# Nanobody design against a radical SAM protein

The target is a radical SAM protein from Candidatus Enterovibrio luxaltus, possibly a single domain of it.

Target sequence: MEVKSLTLDKVQAMKEIGVTHPRFGLQTFNQEWRNNFNLTASIEQIKSASKILNDNFDYVSFDILYGMNGQSIEEMEIDLEQVISLNTSNIDIYPIDNVMT

Starting nanobody (the binder), numbered sequentially rather than by an antibody scheme: QVQLQESGGGLVQAGGSLRLSCAASERIDSLNQLGWFRQGPGKEREFAAAIVFALDFAYYADSVKGRFTISRDNDKNTVYLQMNSLKPDDTAVYYCAAHDSDIVSISLRAGFFDYWGQGTQVTVSS

Predicted complex (target, then binder):
């Protein structure tokens, strides 16, 4: 699911059809990599969406990519610290080769 | 089945240091991660620190960040928790916990972890 256009109306609709464990792809918090991947949701939209989701679901999961060509260990660690700060239930971490293949 | 055994607990004065050990019955680099939870008197069990082996990434609860350092020795199948600048509020039973999964994941929740040790007592006196 994409976080860019998440609204309370959409969250209510998700609840009505029985969604209990929403999972969203964030991929990265690094703006340069977001631009390179054409990820259109802003960091502020991601933070706003995570707050709405945490307020409305008992279990929320986000996905983070790592191993982008040229990504440093420090850049990866910054991404992980940022997604941990969203205080969600679970963070799944995928190497880019698994996602791109 | 992973068996976990904590050691290194004890009594220490405030401001002091302790190093906890968690020995695993299997190779730790075949597990997803190993971490530490703690339960103080009359409190819920809470996350303290964990290390994700595939990423060599350690993460910490805010309450211990900067004071606690988690590390590993793959040859000994052991994870360590170095606890510095200890406070009376750090008094707790410390539990080692492990998660084993094909997907690399991070969580602060006790329910995420599949295997648990018996715990080791840390007491920090004023």

All structures and binding outcomes are predictions from modeled complexes, not measurements.

## 1. D102E+S105T+A110P+F112L

All four substitutions lie in the binder's CDR3. S105 hydrogen-bonds to target D92, F112 grazes target N90, and D102 and A110 make no lasting contact. With these substitutions installed, the nanobody is predicted to be a superior binder, and the mutant becomes the template for further changes.

T105 hydrogen-bonds to target N90, D92 and the I91 backbone, while L112 rests against target Y59, S89 and N90. E102 and P110 remain free. Nearby, binder S107 trades the target S89 backbone for N90, and binder L108 pairs backbones with S89. Binder R109 gives up hydrogen bonds to target D58 and S89 for one to the N87 backbone. CDR3 seems to fit the target's strand better, though no single substitution can be credited.

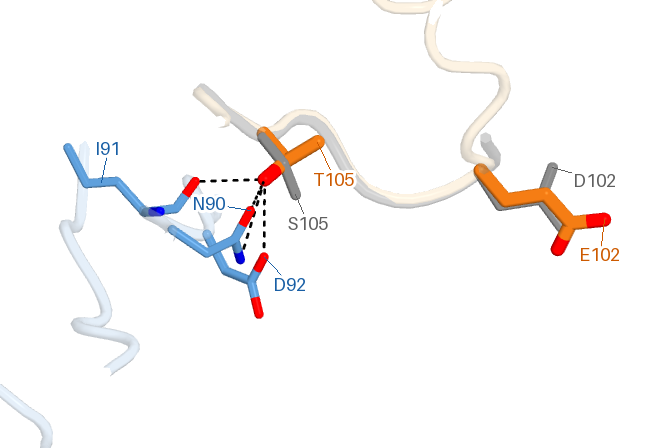
S105T and D102E with target N90, I91 and D92, showing old side chains in gray, new ones in orange and target residues in blue. Here and below, any dashes link polar atoms that lie close in one sampled model; the text goes by what most predictions agree on, which may be fewer bonds.

## 2. G111Y

G111, in CDR3, has no side chain and no persistent target contact. Modeled engagement of the target by the G111Y mutant intensifies, making it the new template.

Y111 hydrogen-bonds to the backbone of target D58, and binder R109 adds a bond to the side chain of target N87. Tyrosine probably helps by reaching a target loop that glycine cannot, and it may also steady CDR3.

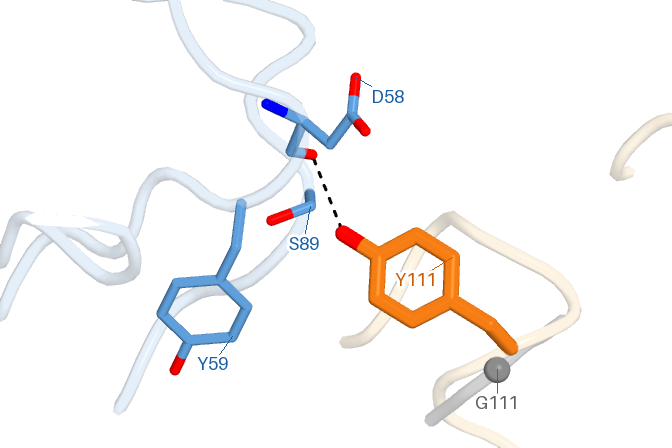
G111Y with target D58, Y59 and S89.

## 3. Q33E+I103R

Q33, in CDR1, makes no regular target contact, while I103, in CDR3, lies against target D92 and Y94. Relative to the template, Q33E+I103R gives a better predicted binder, and both substitutions are carried forward.

E33 stays clear of the target. R103 keeps the Y94 contact but places its positive charge near that of target R23. Binder T105 now rests on target D92, and binder I106 loses target L80. These contacts do not explain the gain, which cannot be assigned to either substitution.

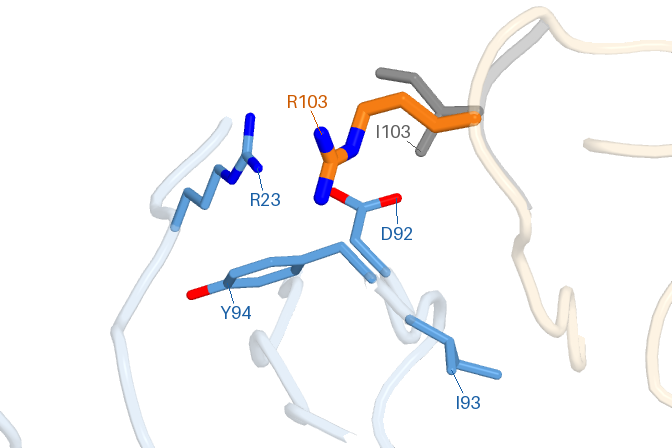
I103R with target R23, D92, I93 and Y94.

## 4. A58R

The binder's A58, in CDR2, only brushes target E81. The A58R change leaves predicted affinity about the same, so the template is kept.

R58 also only brushes E81, and binder T105 shifts from resting on target D92 to hydrogen-bonding with it. No salt bridge forms with E81, which suggests that a nearby opposite charge is of little use unless the geometry brings the pair together.

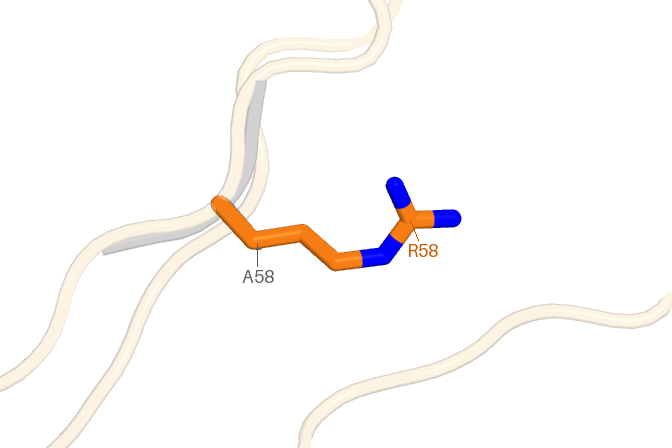
A58R, with no target residue close enough to be drawn.

## 5. L108R

L108, in CDR3, forms a backbone hydrogen bond with the backbone of target S89. With L108R installed, the nanobody is expected to be an inferior binder, and the substitution is dropped.

R108 keeps that bond, contacts target I84 and N87, and hydrogen-bonds to the backbones of I84 and T88. However, binder R109 loses its bond to the N87 side chain. The new arginine may compete with its neighbor, so added contacts need not mean a better interface.

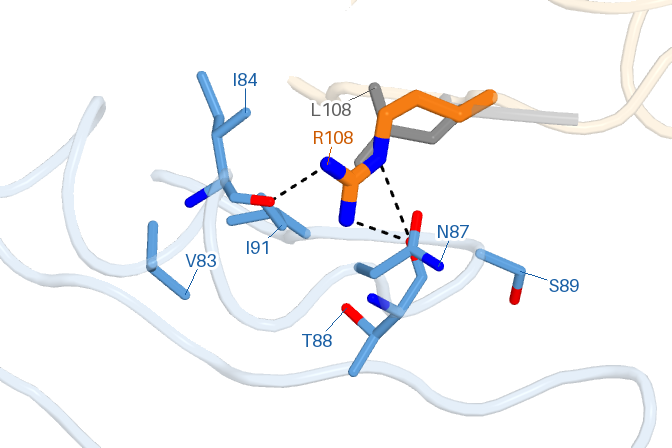
L108R with target V83, I84, N87, T88, S89 and I91.

## 6. R109T

R109, in CDR3, hydrogen-bonds to both the backbone and side chain of target N87 and lies along N87 and S89. Predicted engagement by the R109T mutant wanes sharply, and the template stands.

T109 touches only S89. Binder Y111 loses its bond to target D58 and leans on target Y59 instead, while binder L112 loses S89. Threonine is probably too short to reach N87, and arginine appears to support the neighboring contacts as well.

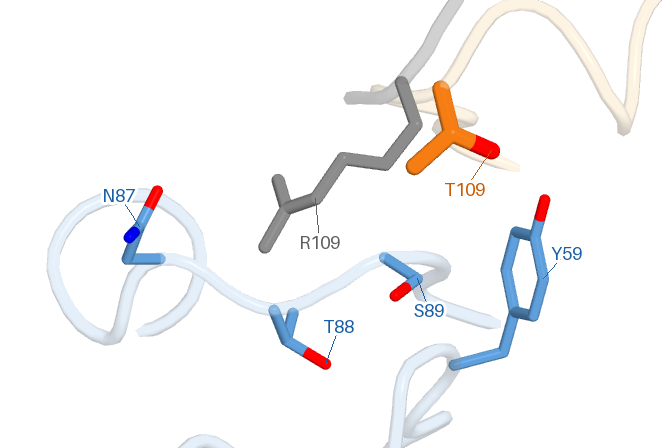
R109T with target Y59, N87, T88 and S89.

## 7. V104I+I106R

In CDR3, V104 touches target I93 and pairs backbones with it. I106 pairs backbones with target I91 and nestles among I84, I91 and I93. Relative to the template, V104I+I106R gives a far poorer predicted binder and is discarded.

The model finds no reliable placement for this mutant, so its contacts cannot be read. A charge among three isoleucines is the likelier cause, although V104I is not tested separately.

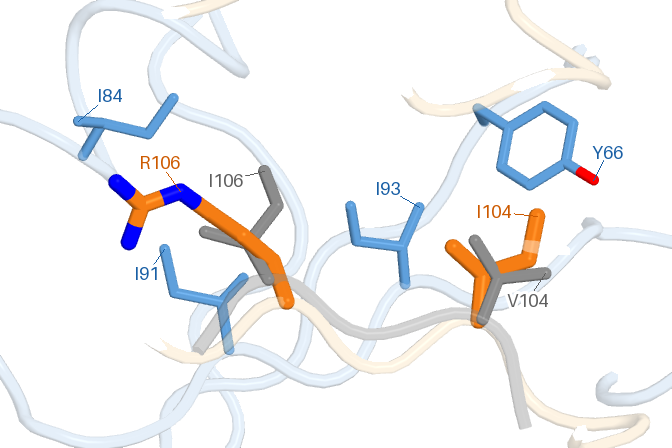
I106R and V104I with target Y66, I84, I91 and I93.

## 8. I106Q

Here only binder I106 changes, at its seat among target I84, I91 and I93. The I106Q change greatly decreases predicted affinity, and the template retains isoleucine.

Again no dependable binding arrangement emerges. Glutamine is uncharged, so the site seems to reject polar groups more generally, probably because hydrocarbon surroundings offer them no hydrogen-bond partners.

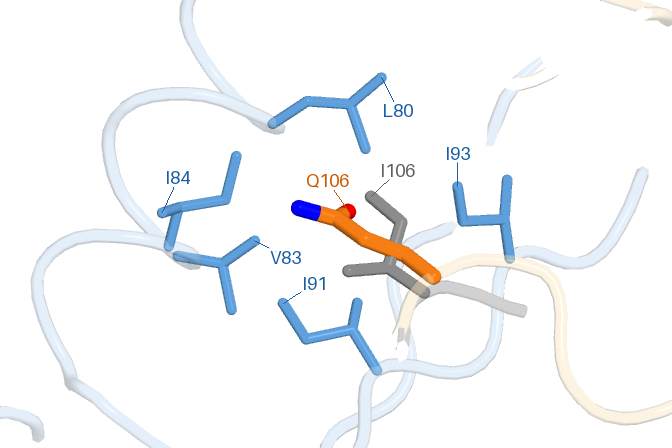
I106Q with target L80, V83, I84, I91 and I93.

## 9. V104A+I106G+Y111P+L112H

Binder V104 and I106 cover the target's isoleucine patch, Y111 bonds to the target D58 backbone, and L112 touches target Y59 and S89. With these four CDR3 substitutions installed, the nanobody is predicted to be a far inferior binder, and none is kept.

The complex cannot be modeled with confidence. Alanine and glycine remove nonpolar bulk, and proline lacks the hydroxyl of tyrosine. Losing I106 may be enough, given I106Q, but the effects cannot be separated.

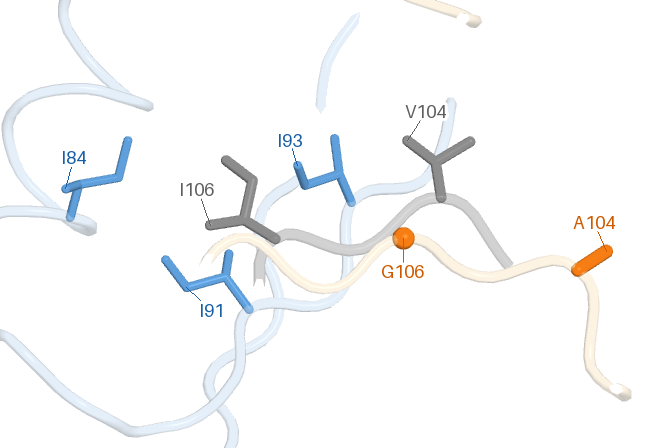
I106G and V104A, with the mutant laid onto the template's pose, beside target I84, I91 and I93.

## 10. L108Y+R109Q

In CDR3, L108 pairs backbones with target S89, and R109 holds target N87 and touches S89. Computed engagement by the L108Y+R109Q mutant falls steeply, leaving the template in place.

Y108 preserves the backbone bond and spreads over target I84, T88 and S89, but Q109 touches only S89. The binder's Y111 again loses target D58, and its L112 loses S89. The resemblance to R109T points to the missing arginine, though Y108 may contribute.

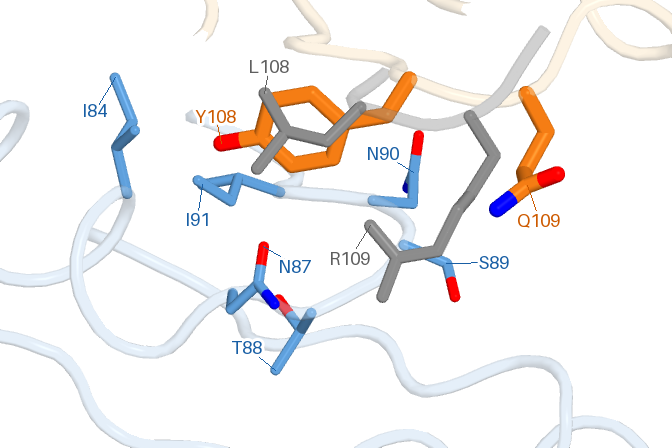
L108Y and R109Q with target I84, N87, T88, S89, N90 and I91.

## 11. R103G+L112I

In CDR3, R103 rests on target Y94 near R23, and L112 touches target Y59 and S89. Relative to the template, R103G+L112I yields a poorer predicted binder and is set aside.

G103 makes no lasting contact, and I112 keeps only S89. Lost contact with either target tyrosine could account for the decline, and removing the like charge near R23 evidently does not compensate.

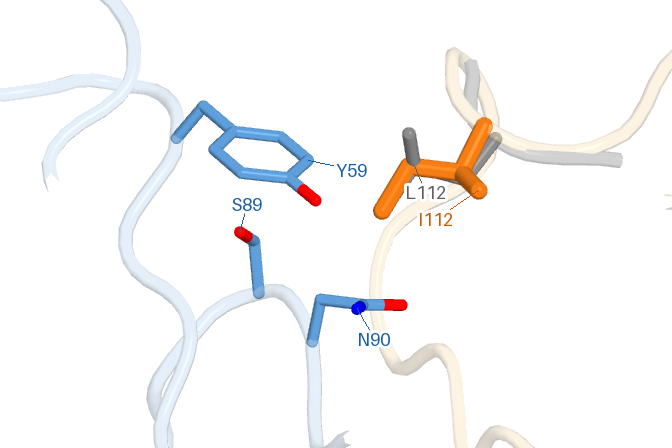
L112I with target Y59, S89 and N90.

## 12. V104Y+R109T

Binder V104 meets target I93 through both backbone and side chain, while binder R109 holds target N87 and touches S89. The V104Y+R109T change greatly lowers expected affinity and is not adopted.

Y104 preserves both interactions with I93. T109 loses N87, binder Y111 loses target D58, and binder T105 no longer rests on target D92. Since R109T alone causes a large predicted loss, this mutant says little about tyrosine at 104, except that it provides no rescue.

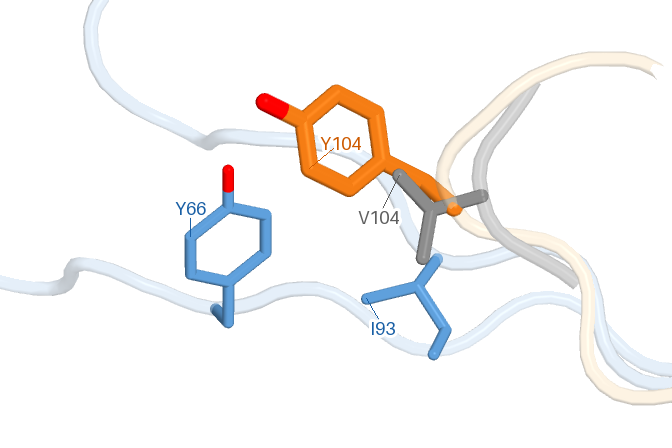
V104Y with target Y66 and I93.

## 13. L55T+F57S+V104I+R109L

In CDR2, L55 touches target Y66 and I93, and F57 lies across the target helix at E77, L80, E81 and I84. In CDR3, V104 meets target I93 and R109 holds N87. With all four substitutions installed, the nanobody is predicted to be a much inferior binder, so the template is unchanged.

No credible bound structure results. Small polar residues replace nonpolar ones in CDR2, and leucine cannot make arginine's side-chain hydrogen bonds. Any of these changes could be responsible.

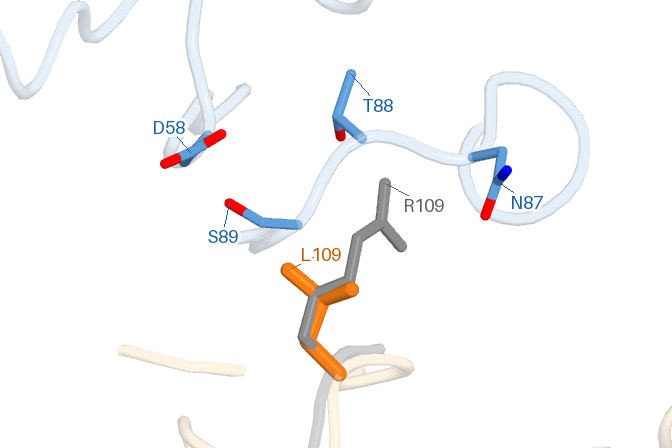
R109L, with the mutant laid onto the template's pose, beside target D58, N87, T88 and S89.

## 14. R103N

Binder R103 lies against target Y94, close to the like-charged R23. Predicted engagement by the R103N mutant persists essentially unchanged, and the template keeps arginine.

N103 still lies against Y94 and adds a hydrogen bond to it. A positive charge therefore seems dispensable here, and contact with Y94, which both residues provide, may matter more.

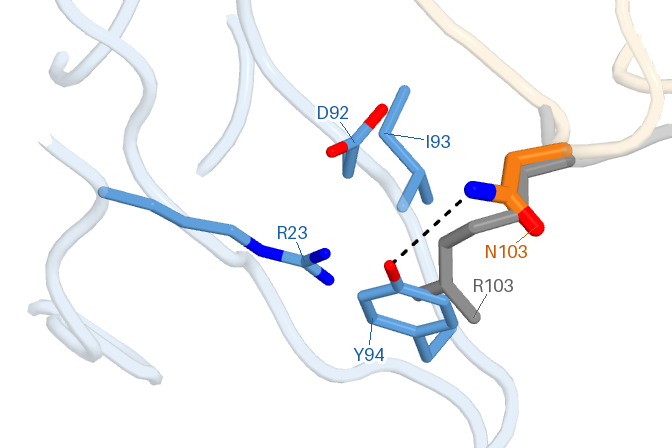
R103N with target R23, D92, I93 and Y94.

## 15. R103S+V104P+Y111S+L112F

In CDR3, R103 touches target Y94, V104 meets I93, Y111 bonds to the D58 backbone, and L112 touches Y59 and S89. Relative to the template, these substitutions make a far poorer predicted binder and are rejected.

P104 retains the I93 interactions, and F112 contacts target Y59, S89 and N90. However, S103 only skims target Y94, and S111 loses D58 and only skims target Y59. Binder R109, though unchanged, loses its hydrogen bonds to N87. This fits the idea that Y111 and R109 support each other, without isolating the cause.

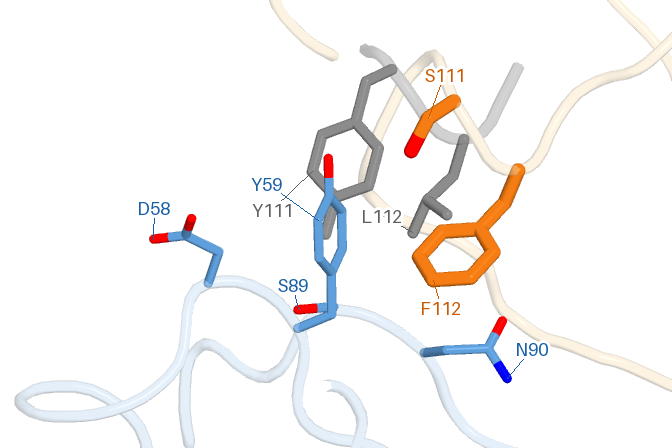
L112F and Y111S with target D58, Y59, S89 and N90.

## 16. F57K+S107D+R109N+L112R

Binder F57 covers the target helix, S107 hydrogen-bonds to target N90, R109 holds N87, and L112 touches target Y59 and S89. The combined change sharply decreases computed affinity, and the template is retained.

The model cannot settle on a bound position. Charges replace nonpolar side chains at 57 and 112, another appears at 107, and position 109 is shortened. Each is a plausible liability, but their shares are unknown.

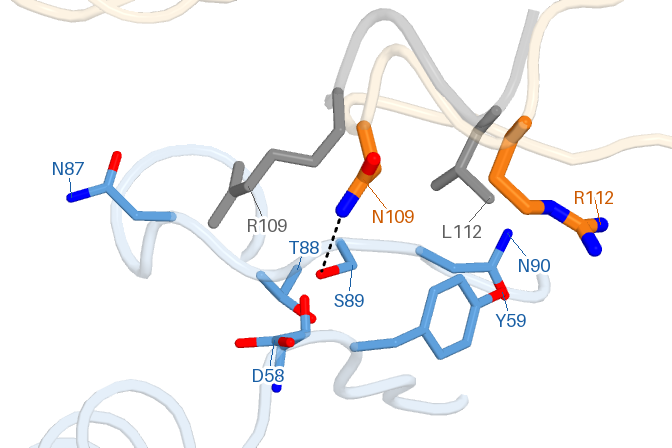
R109N and L112R with target D58, Y59, N87, T88, S89 and N90.

## 17. F57M+I106V

Binder F57 spans target E77, L80, E81 and I84, while binder I106 sits among I84, I91 and I93. With F57M+I106V installed, the nanobody is expected to be an inferior binder, and neither substitution is kept.

M57 touches target M76, E77 and L80 but loses E81 and I84. V106 keeps I84, I91 and the backbone bond, but no longer reaches I93. Both replacements are nonpolar, so size and shape probably matter too, at one position or both.

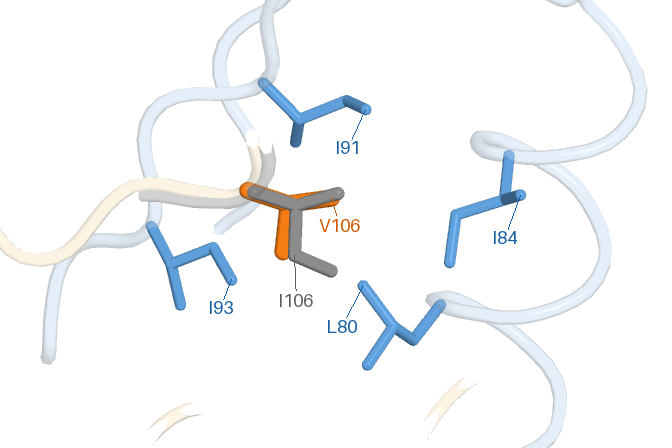
I106V with target L80, I84, I91 and I93.

## The final design

The best design is mutant 3, which carries Q33E+D102E+I103R+S105T+A110P+G111Y+F112L. It is predicted to bind far better than the starting nanobody, with a confidently modeled interface.

Final sequence: QVQLQESGGGLVQAGGSLRLSCAASERIDSLNELGWFRQGPGKEREFAAAIVFALDFAYYADSVKGRFTISRDNDKNTVYLQMNSLKPDDTAVYYCAAHDSERVTISLRPYLFDYWGQGTQVTVSS

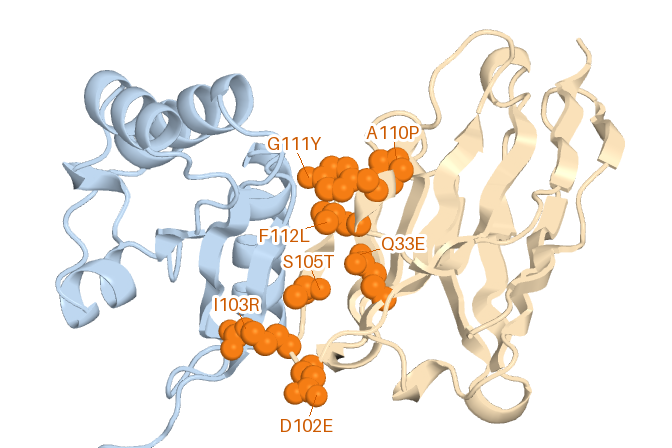
The whole final complex, with the target in pale blue, the binder in pale orange and side chains that differ from the start as orange spheres.

## What this target wants from a binder

The predictions favor a CDR3 that runs along the target, with the backbones of binder residues 104, 106 and 108 bonded to target I93, I91 and S89. Single substitutions give the clearest evidence for three binder positions: nonpolar isoleucine at 106 for the target's isoleucine patch, arginine at 109 to reach N87, and tyrosine at 111 to reach the D58 backbone.

Less directly, they favor keeping binder F57 on the target helix, L55 against target Y66 and I93, and L112 against target Y59 and S89. Binder T105 and S107 supply small hydroxyl side chains beside target D92 and N90. At binder position 103, arginine and asparagine both contact target Y94 and fare about equally.

The models argue against polar or charged residues at 106, shorter side chains at 109, and arginine at 108. In these predictions, new contacts do not make up for disturbing the hold of binder R109 and Y111 on the target's loops.